Stepwise changes to a minibinder for an Lrp/AsnC family regulator

The target was a bacterial Lrp/AsnC family transcriptional regulator, possibly a single domain of it.

Target sequence: MPLKAYVLINTQIGKTSEVAETLRNMPEIKHLDIIMGPYDIIAEVETKDHDELSEMVLKKLQTIEYIQHTMTCPVLKVEGD

Starting binder sequence: HSSKRSLEKILREIEESREEWRKLLRKLERKAEEARGNGNEEEARKYEKKIEETKEAIEAPEEAIRVLEEILAALS

A model of the two together, with the target as the first chain:
């Protein structure tokens, strides 16, 4: 069952569109919106498991130039058994 | 502006996730109480550590909700 998170991303001033285009090329990014507030982008991320989510956040996002700060908000669903 | 509707959907989803985090927290608190009541101090400490971790994890959805509410208020 895939894992879902929203990642809020702050970018260097003037670089938001460039960062958004880079993010759109990543398969883990299912959708994103450019927003006006303390964060510049909110991205919907889906991965197959916790390990893949951690790798995406810690390794892939960290290699993207002009990202200043991120906040990852996992979507927790309690599965009904 | 591209999608007030999309941001409202995201907000609702994060609010629902926050409630699931709160349910998990309550379950862990009950398990810690049960372990302590049975004199199982090692198990109680295990749950108490998980409680602390869960309280820290809840901070992200709380902040995200605050941010999205501010953005949506500015759009109305």
């Amino acid at each position: 069952m895939p894992l879902k998170a929203y990642v809020l991303i702050n970018t260097q001033i003037g670089k938001t569109s460039e960062v958004a285009e880079t993010l759109r090329n990543m398969p883990e990014i299912k959708h994103l919106d450019i927003i006006m507030g303390p964060y510049d982008i909110i991205a919907e991320v889906e991965t197959k498991d916790h390990d893949e989510l951690s790798e995406m956040v810690l390794k892939k996002l960290q290699t993207i130039e002009y990202i200043q700060h991120t906040m990852t908000c996992p979507v927790l669903k309690v599965e009904g058994d | 502006h591209s999608s007030k509707r999309s941001l409202e959907k995201i907000l609702r989803e994060i609010e629902e996730s926050r409630e699931e985090w709160r349910k998990l927290l309550r379950k862990l608190e009950r398990k810690a109480e049960e372990a302590r009541g049975n004199g199982n101090e090692e198990e109680a400490r295990k749950y108490e550590k998980k409680i602390e971790e869960t309280k820290e994890a809840i901070e992200a959805p709380e902040e995200a909700i605050r941010v999205l509410e501010e953005i949506l208020a500015a759009l109305s």

All structures and outcomes here came from computational prediction, and none was measured in an experiment.

Step 1 combined p.Glu13Met in the binder's first helix with p.Ala60Glu and p.Leu68Phe in its second. Glu13 had formed salt bridges with target Lys4 and Lys77 and a hydrogen bond with Tyr6, while Ala60 and Leu68 had rested on target Cys73 and Ile42, respectively. The variant ranked far lower, and the starting design remained the reference. No reliable pose emerged. Losing the charge pairing or crowding the second helix could each have been responsible.

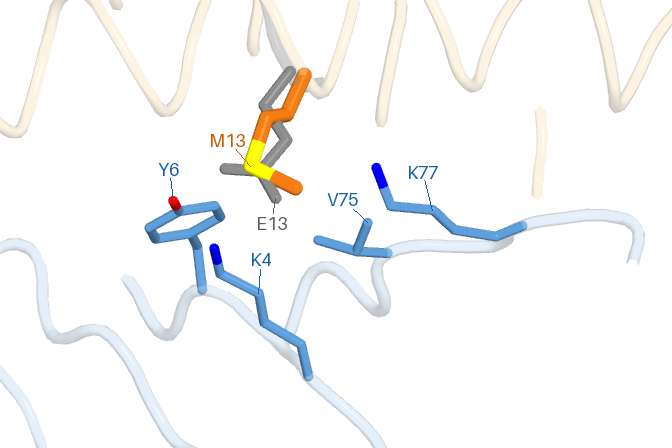
The change p.Glu13Met, overlaid on the earlier pose near target Lys4, Tyr6 and Lys77, with the old side chain gray, the new one orange and target residues blue. Each close-up shows one of several predicted models, with close polar atoms joined by dashes; only those that persist from model to model count as bonds in the text.

Step 2 made p.Val67Lys and p.Leu68Trp in the second helix. Val67 had lain against target Leu8, Pro38 and Tyr39, and Leu68 against target Ile42. Computed binding went down sharply, and both changes were dropped. The binder could not be placed with confidence. A charge and a bulky ring may have been too much for this largely nonpolar patch.

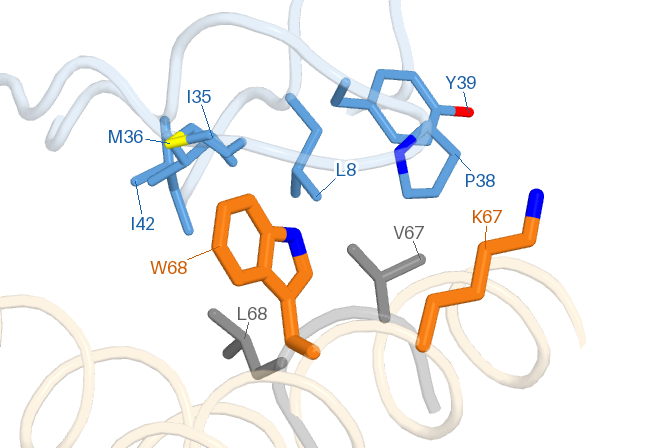
The changes p.Val67Lys and p.Leu68Trp, overlaid on the earlier pose near target Leu8, Pro38, Tyr39 and Ile42.

Step 3 paired p.Ser3Gln with p.Ala60Gly. Ser3, early in the first helix, had no lasting contact, and Ala60 had touched target Cys73. Predicted affinity was higher, and this variant became the reference. Gln3 hydrogen-bonded to the backbone of target Ile34, while Gly60 only grazed target Met71, Thr72 and Cys73. Hydrogen bonds also appeared from binder Ser6 to target His31 and from binder Trp21 to the backbone of target Pro74. Glutamine's reach, the room left by glycine, or both may have helped.

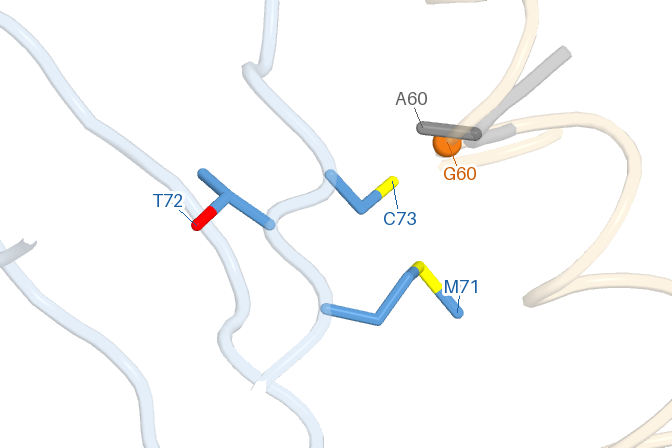
The change p.Ala60Gly beside target Met71, Thr72 and Cys73.

Step 4 tried p.Trp21Tyr, p.Gly60Asp and p.Ile71Val. Besides its hydrogen bond, Trp21 had packed against target Pro74 and Leu76. Gly60 had skimmed the target strand around Thr72, and Ile71 had met target Ile35. The result was a predicted loss, so the reference stood. Tyr21 kept only the Leu76 contact, Val71 still reached Ile35, and Asp60 found no steady partner. The bond from binder Ser6 to target His31 also disappeared. An unpaired carboxylate near the interface was a plausible cost, though it was not tested alone.

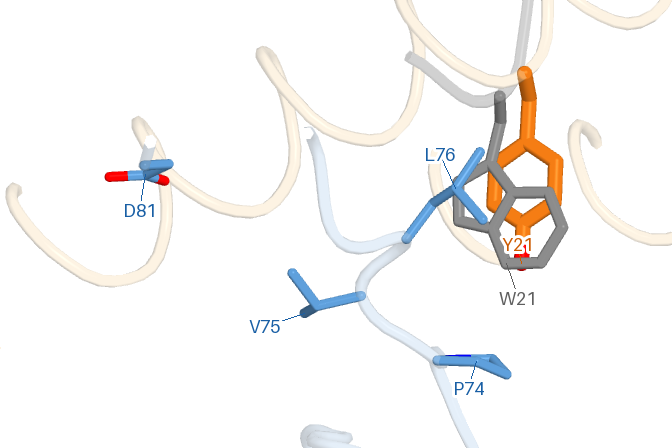
The change p.Trp21Tyr beside target Pro74, Val75 and Leu76.

Step 5 altered the first helix with p.Ile10Met, p.Glu13Gln and p.Ser17Tyr. Ile10 had leaned on target Tyr6, and Glu13 had engaged target Lys4, Tyr6 and Val75. Ser17 had sat against target Val75, hydrogen-bonded to the Leu76 backbone. This variant was predicted to bind much worse and was discarded. Its pose was too uncertain to interpret, but glutamine cannot form a salt bridge, and tyrosine may not have fitted the space serine occupied.

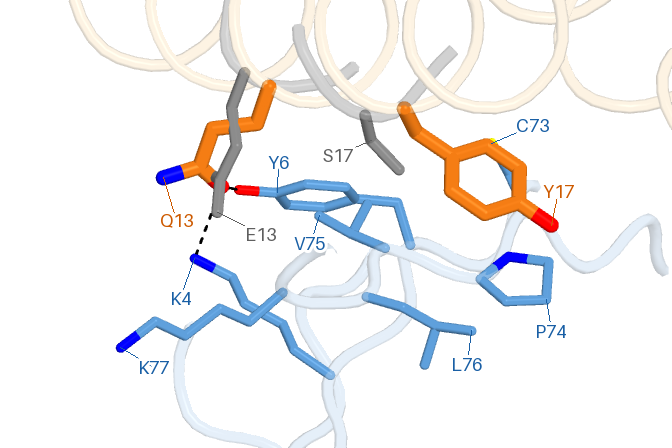
The changes p.Glu13Gln and p.Ser17Tyr with target Lys4, Tyr6, Val75 and Leu76.

Step 6 made the single change p.Glu20Asn in the first helix, where glutamate had lain against target Leu76 and Val78. Computed binding went up, and Asn20 joined the reference. It kept that packing and added a hydrogen bond to the Leu76 backbone. A neutral amide, able to donate as well as accept hydrogen bonds, probably suited this loop's nonpolar side chains and accessible backbone better than a carboxylate did.

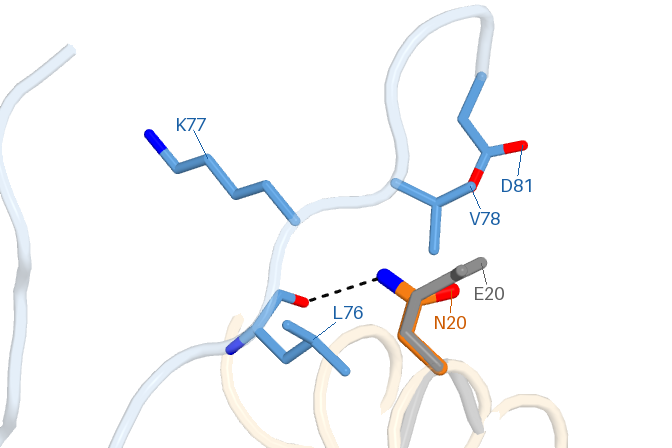
The change p.Glu20Asn beside target Leu76, Lys77 and Val78.

Step 7 introduced p.Ser17Gly, p.Trp21Arg and p.Ala57Thr. Ser17 and Trp21 had held the target stretch from Pro74 to Leu76 through packing and backbone hydrogen bonds, and Ala57, in the second helix, had brushed target Pro74. A large predicted loss followed, and nothing was kept. There was no dependable pose. Glycine removes the hydroxyl and tends to loosen helices, and arginine replaces an aromatic face with a charge, so either could have weakened this region.

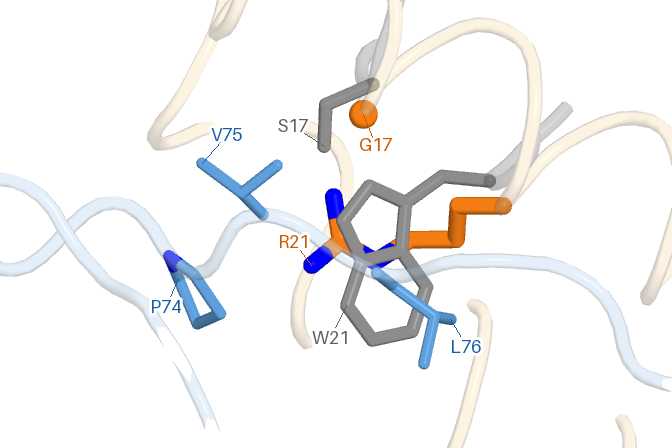
The changes p.Trp21Arg and p.Ser17Gly with target Pro74, Val75 and Leu76.

Step 8 tested p.Ile14Leu alone. From the first helix, Ile14 had contacted both Tyr6 and Cys73 on the target's strands. The variant ranked lower and was set aside. Leu14 retained only Tyr6, and binder Ala64 shifted from target Cys73 to Leu8. Leucine's different branching apparently left Cys73 less well covered in this background.

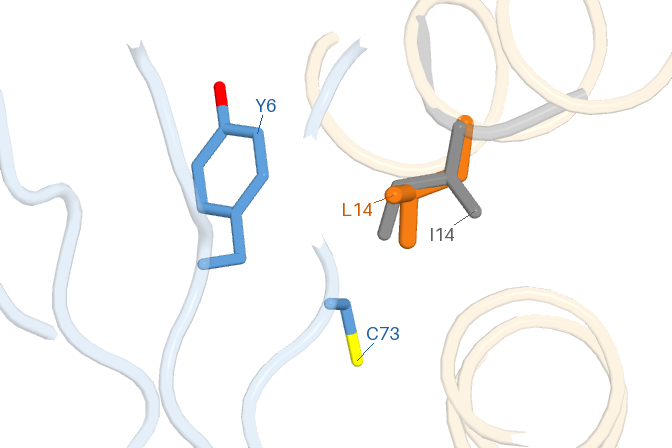
The change p.Ile14Leu beside target Tyr6 and Cys73.

Step 9 combined p.Leu24Phe, p.Glu63Asp and p.Val67Asn. Leu24 had touched target Leu76, Glu63 had hydrogen-bonded to target Tyr39 while lying along Met71, and Val67 had covered target Leu8, Pro38 and Tyr39. Predicted affinity was lower, leaving the reference as it was. Phe24 still met Leu76, but the shorter Asp63 lost the Tyr39 bond and scarcely reached Met71. Asn67 bonded to the backbone of target Met36 and Tyr39 yet packed only against Pro38. The new bonds seemingly did not repay what was lost.

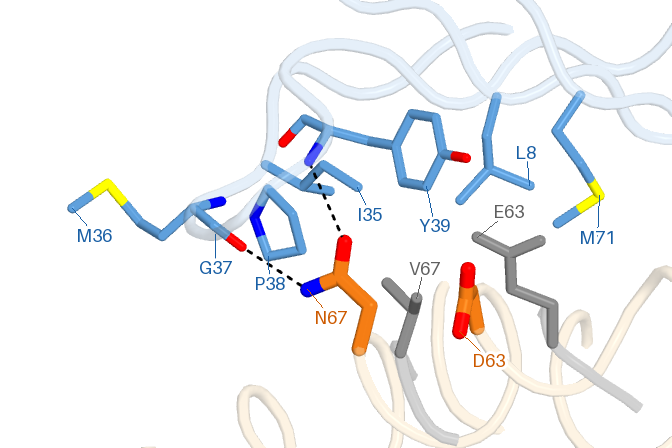
The changes p.Val67Asn and p.Glu63Asp with target Met36, Pro38, Tyr39 and Met71.

Step 10 made p.Ser6Arg in the first helix, where serine had hydrogen-bonded to target His31 and Asp33. Computed binding went down, so serine stayed. Arg6 formed a salt bridge with Asp33 but lost His31. A flexible charge pair may have been a poor trade for serine's established hydrogen bonds.

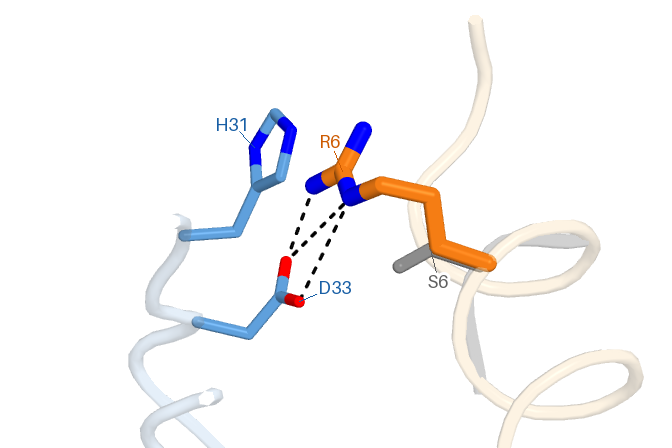
The change p.Ser6Arg beside target His31 and Asp33.

Step 11 brought together p.Trp21Tyr, p.Thr54Ala and p.Ile71Val. Trp21 had bonded to the backbone of target Pro74 and covered Pro74 and Leu76. In the second helix, Thr54 had no stable contact and Ile71 had touched target Ile35. The variant was predicted to bind better and became the reference. Tyr21 and Val71 preserved the packing, though the Pro74 bond was gone, and Ala54 stayed off the target. Binder Glu13 gained packing with target Lys4, as did binder Pro61 with target Pro74, while binder Ser6 lost its bond to target Asp33. These contacts did not clearly explain the gain, but the result pointed toward Asp60 as the liability in step 4.

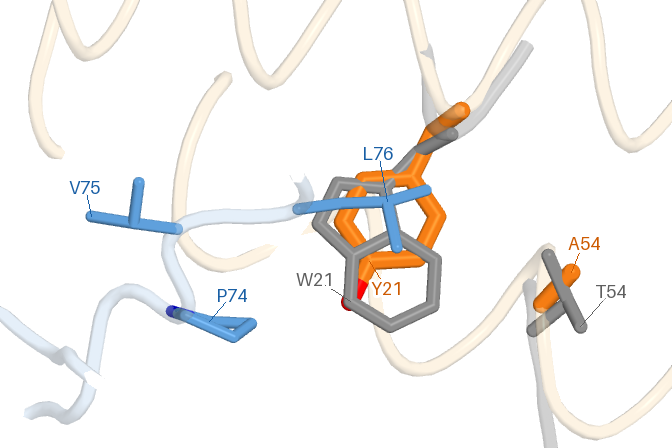
The changes p.Trp21Tyr and p.Thr54Ala, shown with target Pro74, Val75 and Leu76.

Step 12 placed p.Lys49Arg and p.Gly60Asn in the second helix. Lys49 had no regular partner, and Gly60 had lightly touched the target from Met71 to Pro74. The pair ranked lower and was not retained. Arg49 remained unengaged, while Asn60 bonded to the backbone of target Thr72 and packed against Thr72 and Cys73. Binder Glu13 and Tyr21 both lost packing, suggesting that a side chain at position 60 nudged the first helix out of place.

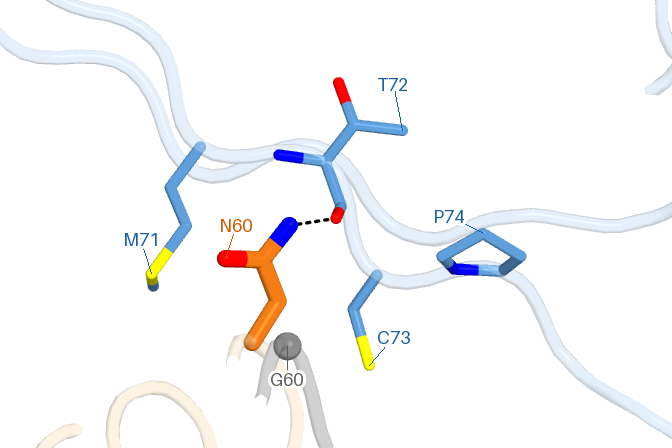
The change p.Gly60Asn beside target Met71, Thr72, Cys73 and Pro74.

Step 13 tried p.Ser6Arg, p.Lys23Arg and p.Glu70Gln. By then Ser6 only grazed target His31 and Asp33, Lys23 had no persistent contact, and Glu70 rested on target Pro38. Predicted affinity was essentially unchanged, and the reference was kept. Arg6 packed against His31 and paired with Asp33, Arg23 brushed target Val78, and Gln70 stayed on Pro38. The added contacts brought no evident net benefit.

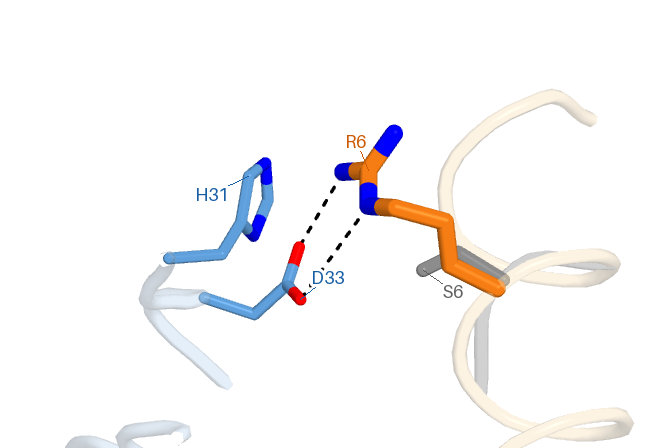
The change p.Ser6Arg with target His31 and Asp33.

Step 14 combined p.Ser6Arg, p.Ile14Leu and p.Pro61His. Ser6 had been in faint contact with target His31 and Asp33, Ile14 had spanned target Tyr6 and Cys73, and Pro61, within the second helix, had met target Cys73 and Pro74. This gave a predicted gain, and all three changes were carried forward. Arg6 now hydrogen-bonded to His31 as well as packing on it and pairing with Asp33. Leu14 touched only Tyr6, His61 lay against Cys73, and binder Tyr21 gained a bond to the backbone of target Pro74. Since the first two changes had each ranked lower alone, removing a helix-straining proline was an attractive explanation, but the background had also changed since those steps.

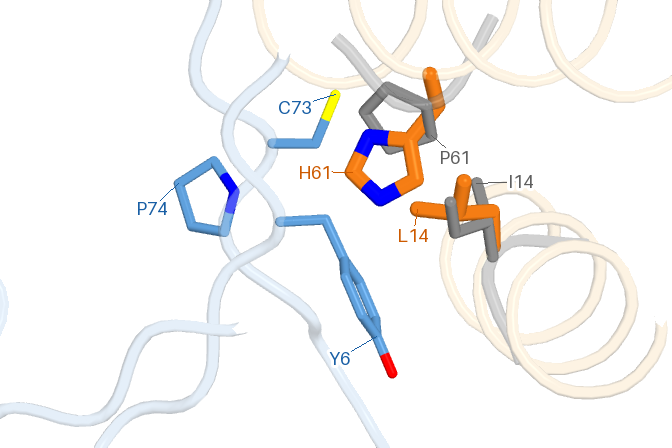
The changes p.Ile14Leu and p.Pro61His with target Tyr6, Cys73 and Pro74.

Step 15 made p.Glu63Tyr and p.Ala64Glu. Glu63 had bonded to target Tyr39 and packed along Met71, while Ala64 had just reached target Leu8, Met71 and Cys73. The variant was predicted to bind worse and was dropped. Tyr63 touched Tyr39 and Met71 without the hydrogen bond, and Glu64 pressed against Leu8 and Cys73. The missing bond or a charge in nonpolar surroundings could have outweighed the added packing.

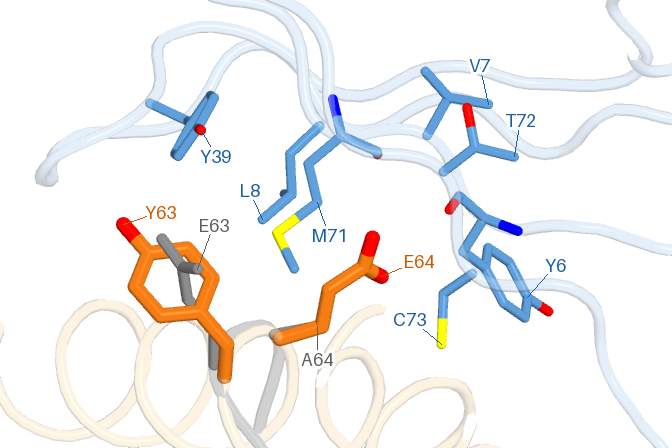
The changes p.Ala64Glu and p.Glu63Tyr with target Leu8, Tyr39, Met71 and Cys73.

Step 16 neutralized two second-helix glutamates through p.Glu56Gln and p.Glu70Gln. Glu56 had no steady partner, and Glu70 had skimmed target Pro38. Computed binding stayed about level, and neither change was adopted. Gln56 remained free and Gln70 settled against Pro38, suggesting that these peripheral charges mattered little.

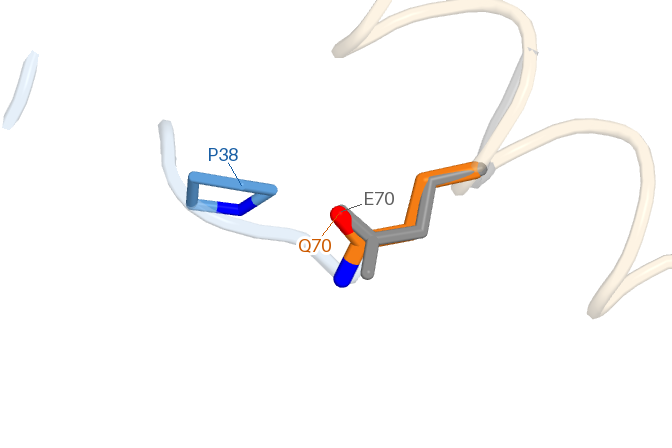
The change p.Glu70Gln beside target Pro38.

Step 17 paired p.Leu14Ile with p.His61Phe. Leu14 had contacted target Tyr6, and His61 target Cys73. Predicted affinity was far lower, and the reference held. Ile14 stayed on Tyr6 without regaining Cys73, and Phe61 covered Cys73 and Pro74. Binder Ser17 lost its packing with target Val75, binder Tyr21 its bond to target Pro74, and binder Leu24 its contact with target Leu76. The larger ring may have pried the first helix from this stretch, although the changes were not separated.

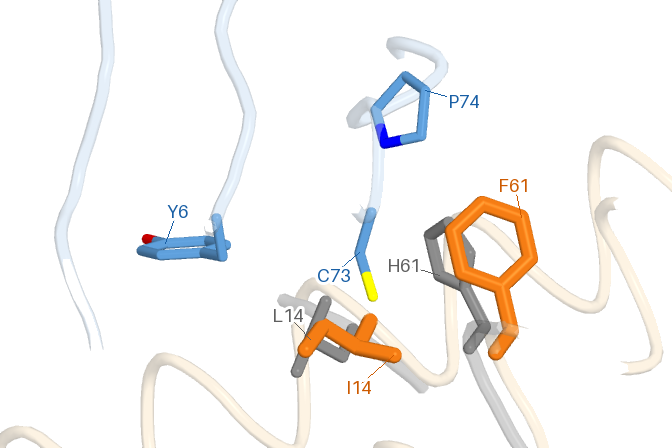
The changes p.His61Phe and p.Leu14Ile with target Tyr6, Cys73 and Pro74.

The best design overall was the reference from step 14, which ranked far higher than the start and had a confidently predicted interface. It carried p.Ser3Gln, p.Ser6Arg, p.Ile14Leu, p.Glu20Asn, p.Trp21Tyr, p.Thr54Ala, p.Ala60Gly, p.Pro61His and p.Ile71Val.

Final binder sequence: HSQKRRLEKILRELEESRENYRKLLRKLERKAEEARGNGNEEEARKYEKKIEEAKEAIEGHEEAIRVLEEVLAALS

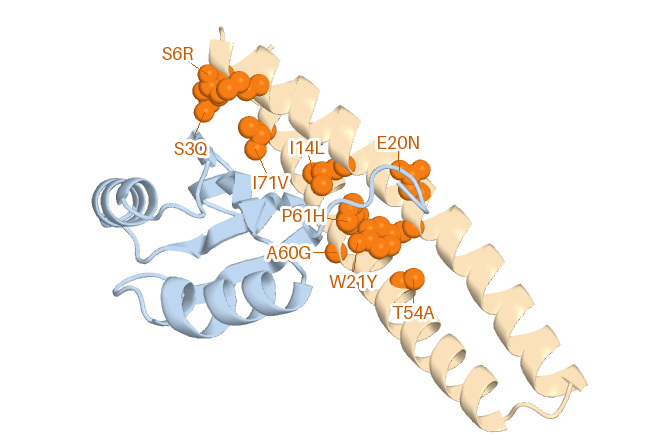
The whole final complex, with the target pale blue, the binder pale orange and side chains that differ from the start as orange spheres.

On the binder's first helix, the predictions favored glutamate at 13 facing target Lys4 and Tyr6, flanked by aliphatic residues at 10 and 14. Along target Pro74 to Val78, they favored a small hydroxyl at 17, a neutral amide at 20, an aromatic hydrogen-bond donor at 21 and leucine at 24. Gln3 and Arg6 supplied polar contacts around target Asp33, though arginine's value depended on context. Only the predicted gain from Asn20 was isolated, so most other preferences were inferred from grouped changes.

On the second helix, the predictions favored glycine at 60, histidine at 61 and alanine at 64 near target Cys73, and glutamate at 63 for target Tyr39. Aliphatic side chains at 67, 68 and 71 suited target Pro38, Ile42 and Ile35. The predictions generally disfavored designs that enlarged position 60, put phenylalanine at 61 or aromatic bulk at 68, charged 64 or 67, or gained a local contact while loosening the first helix.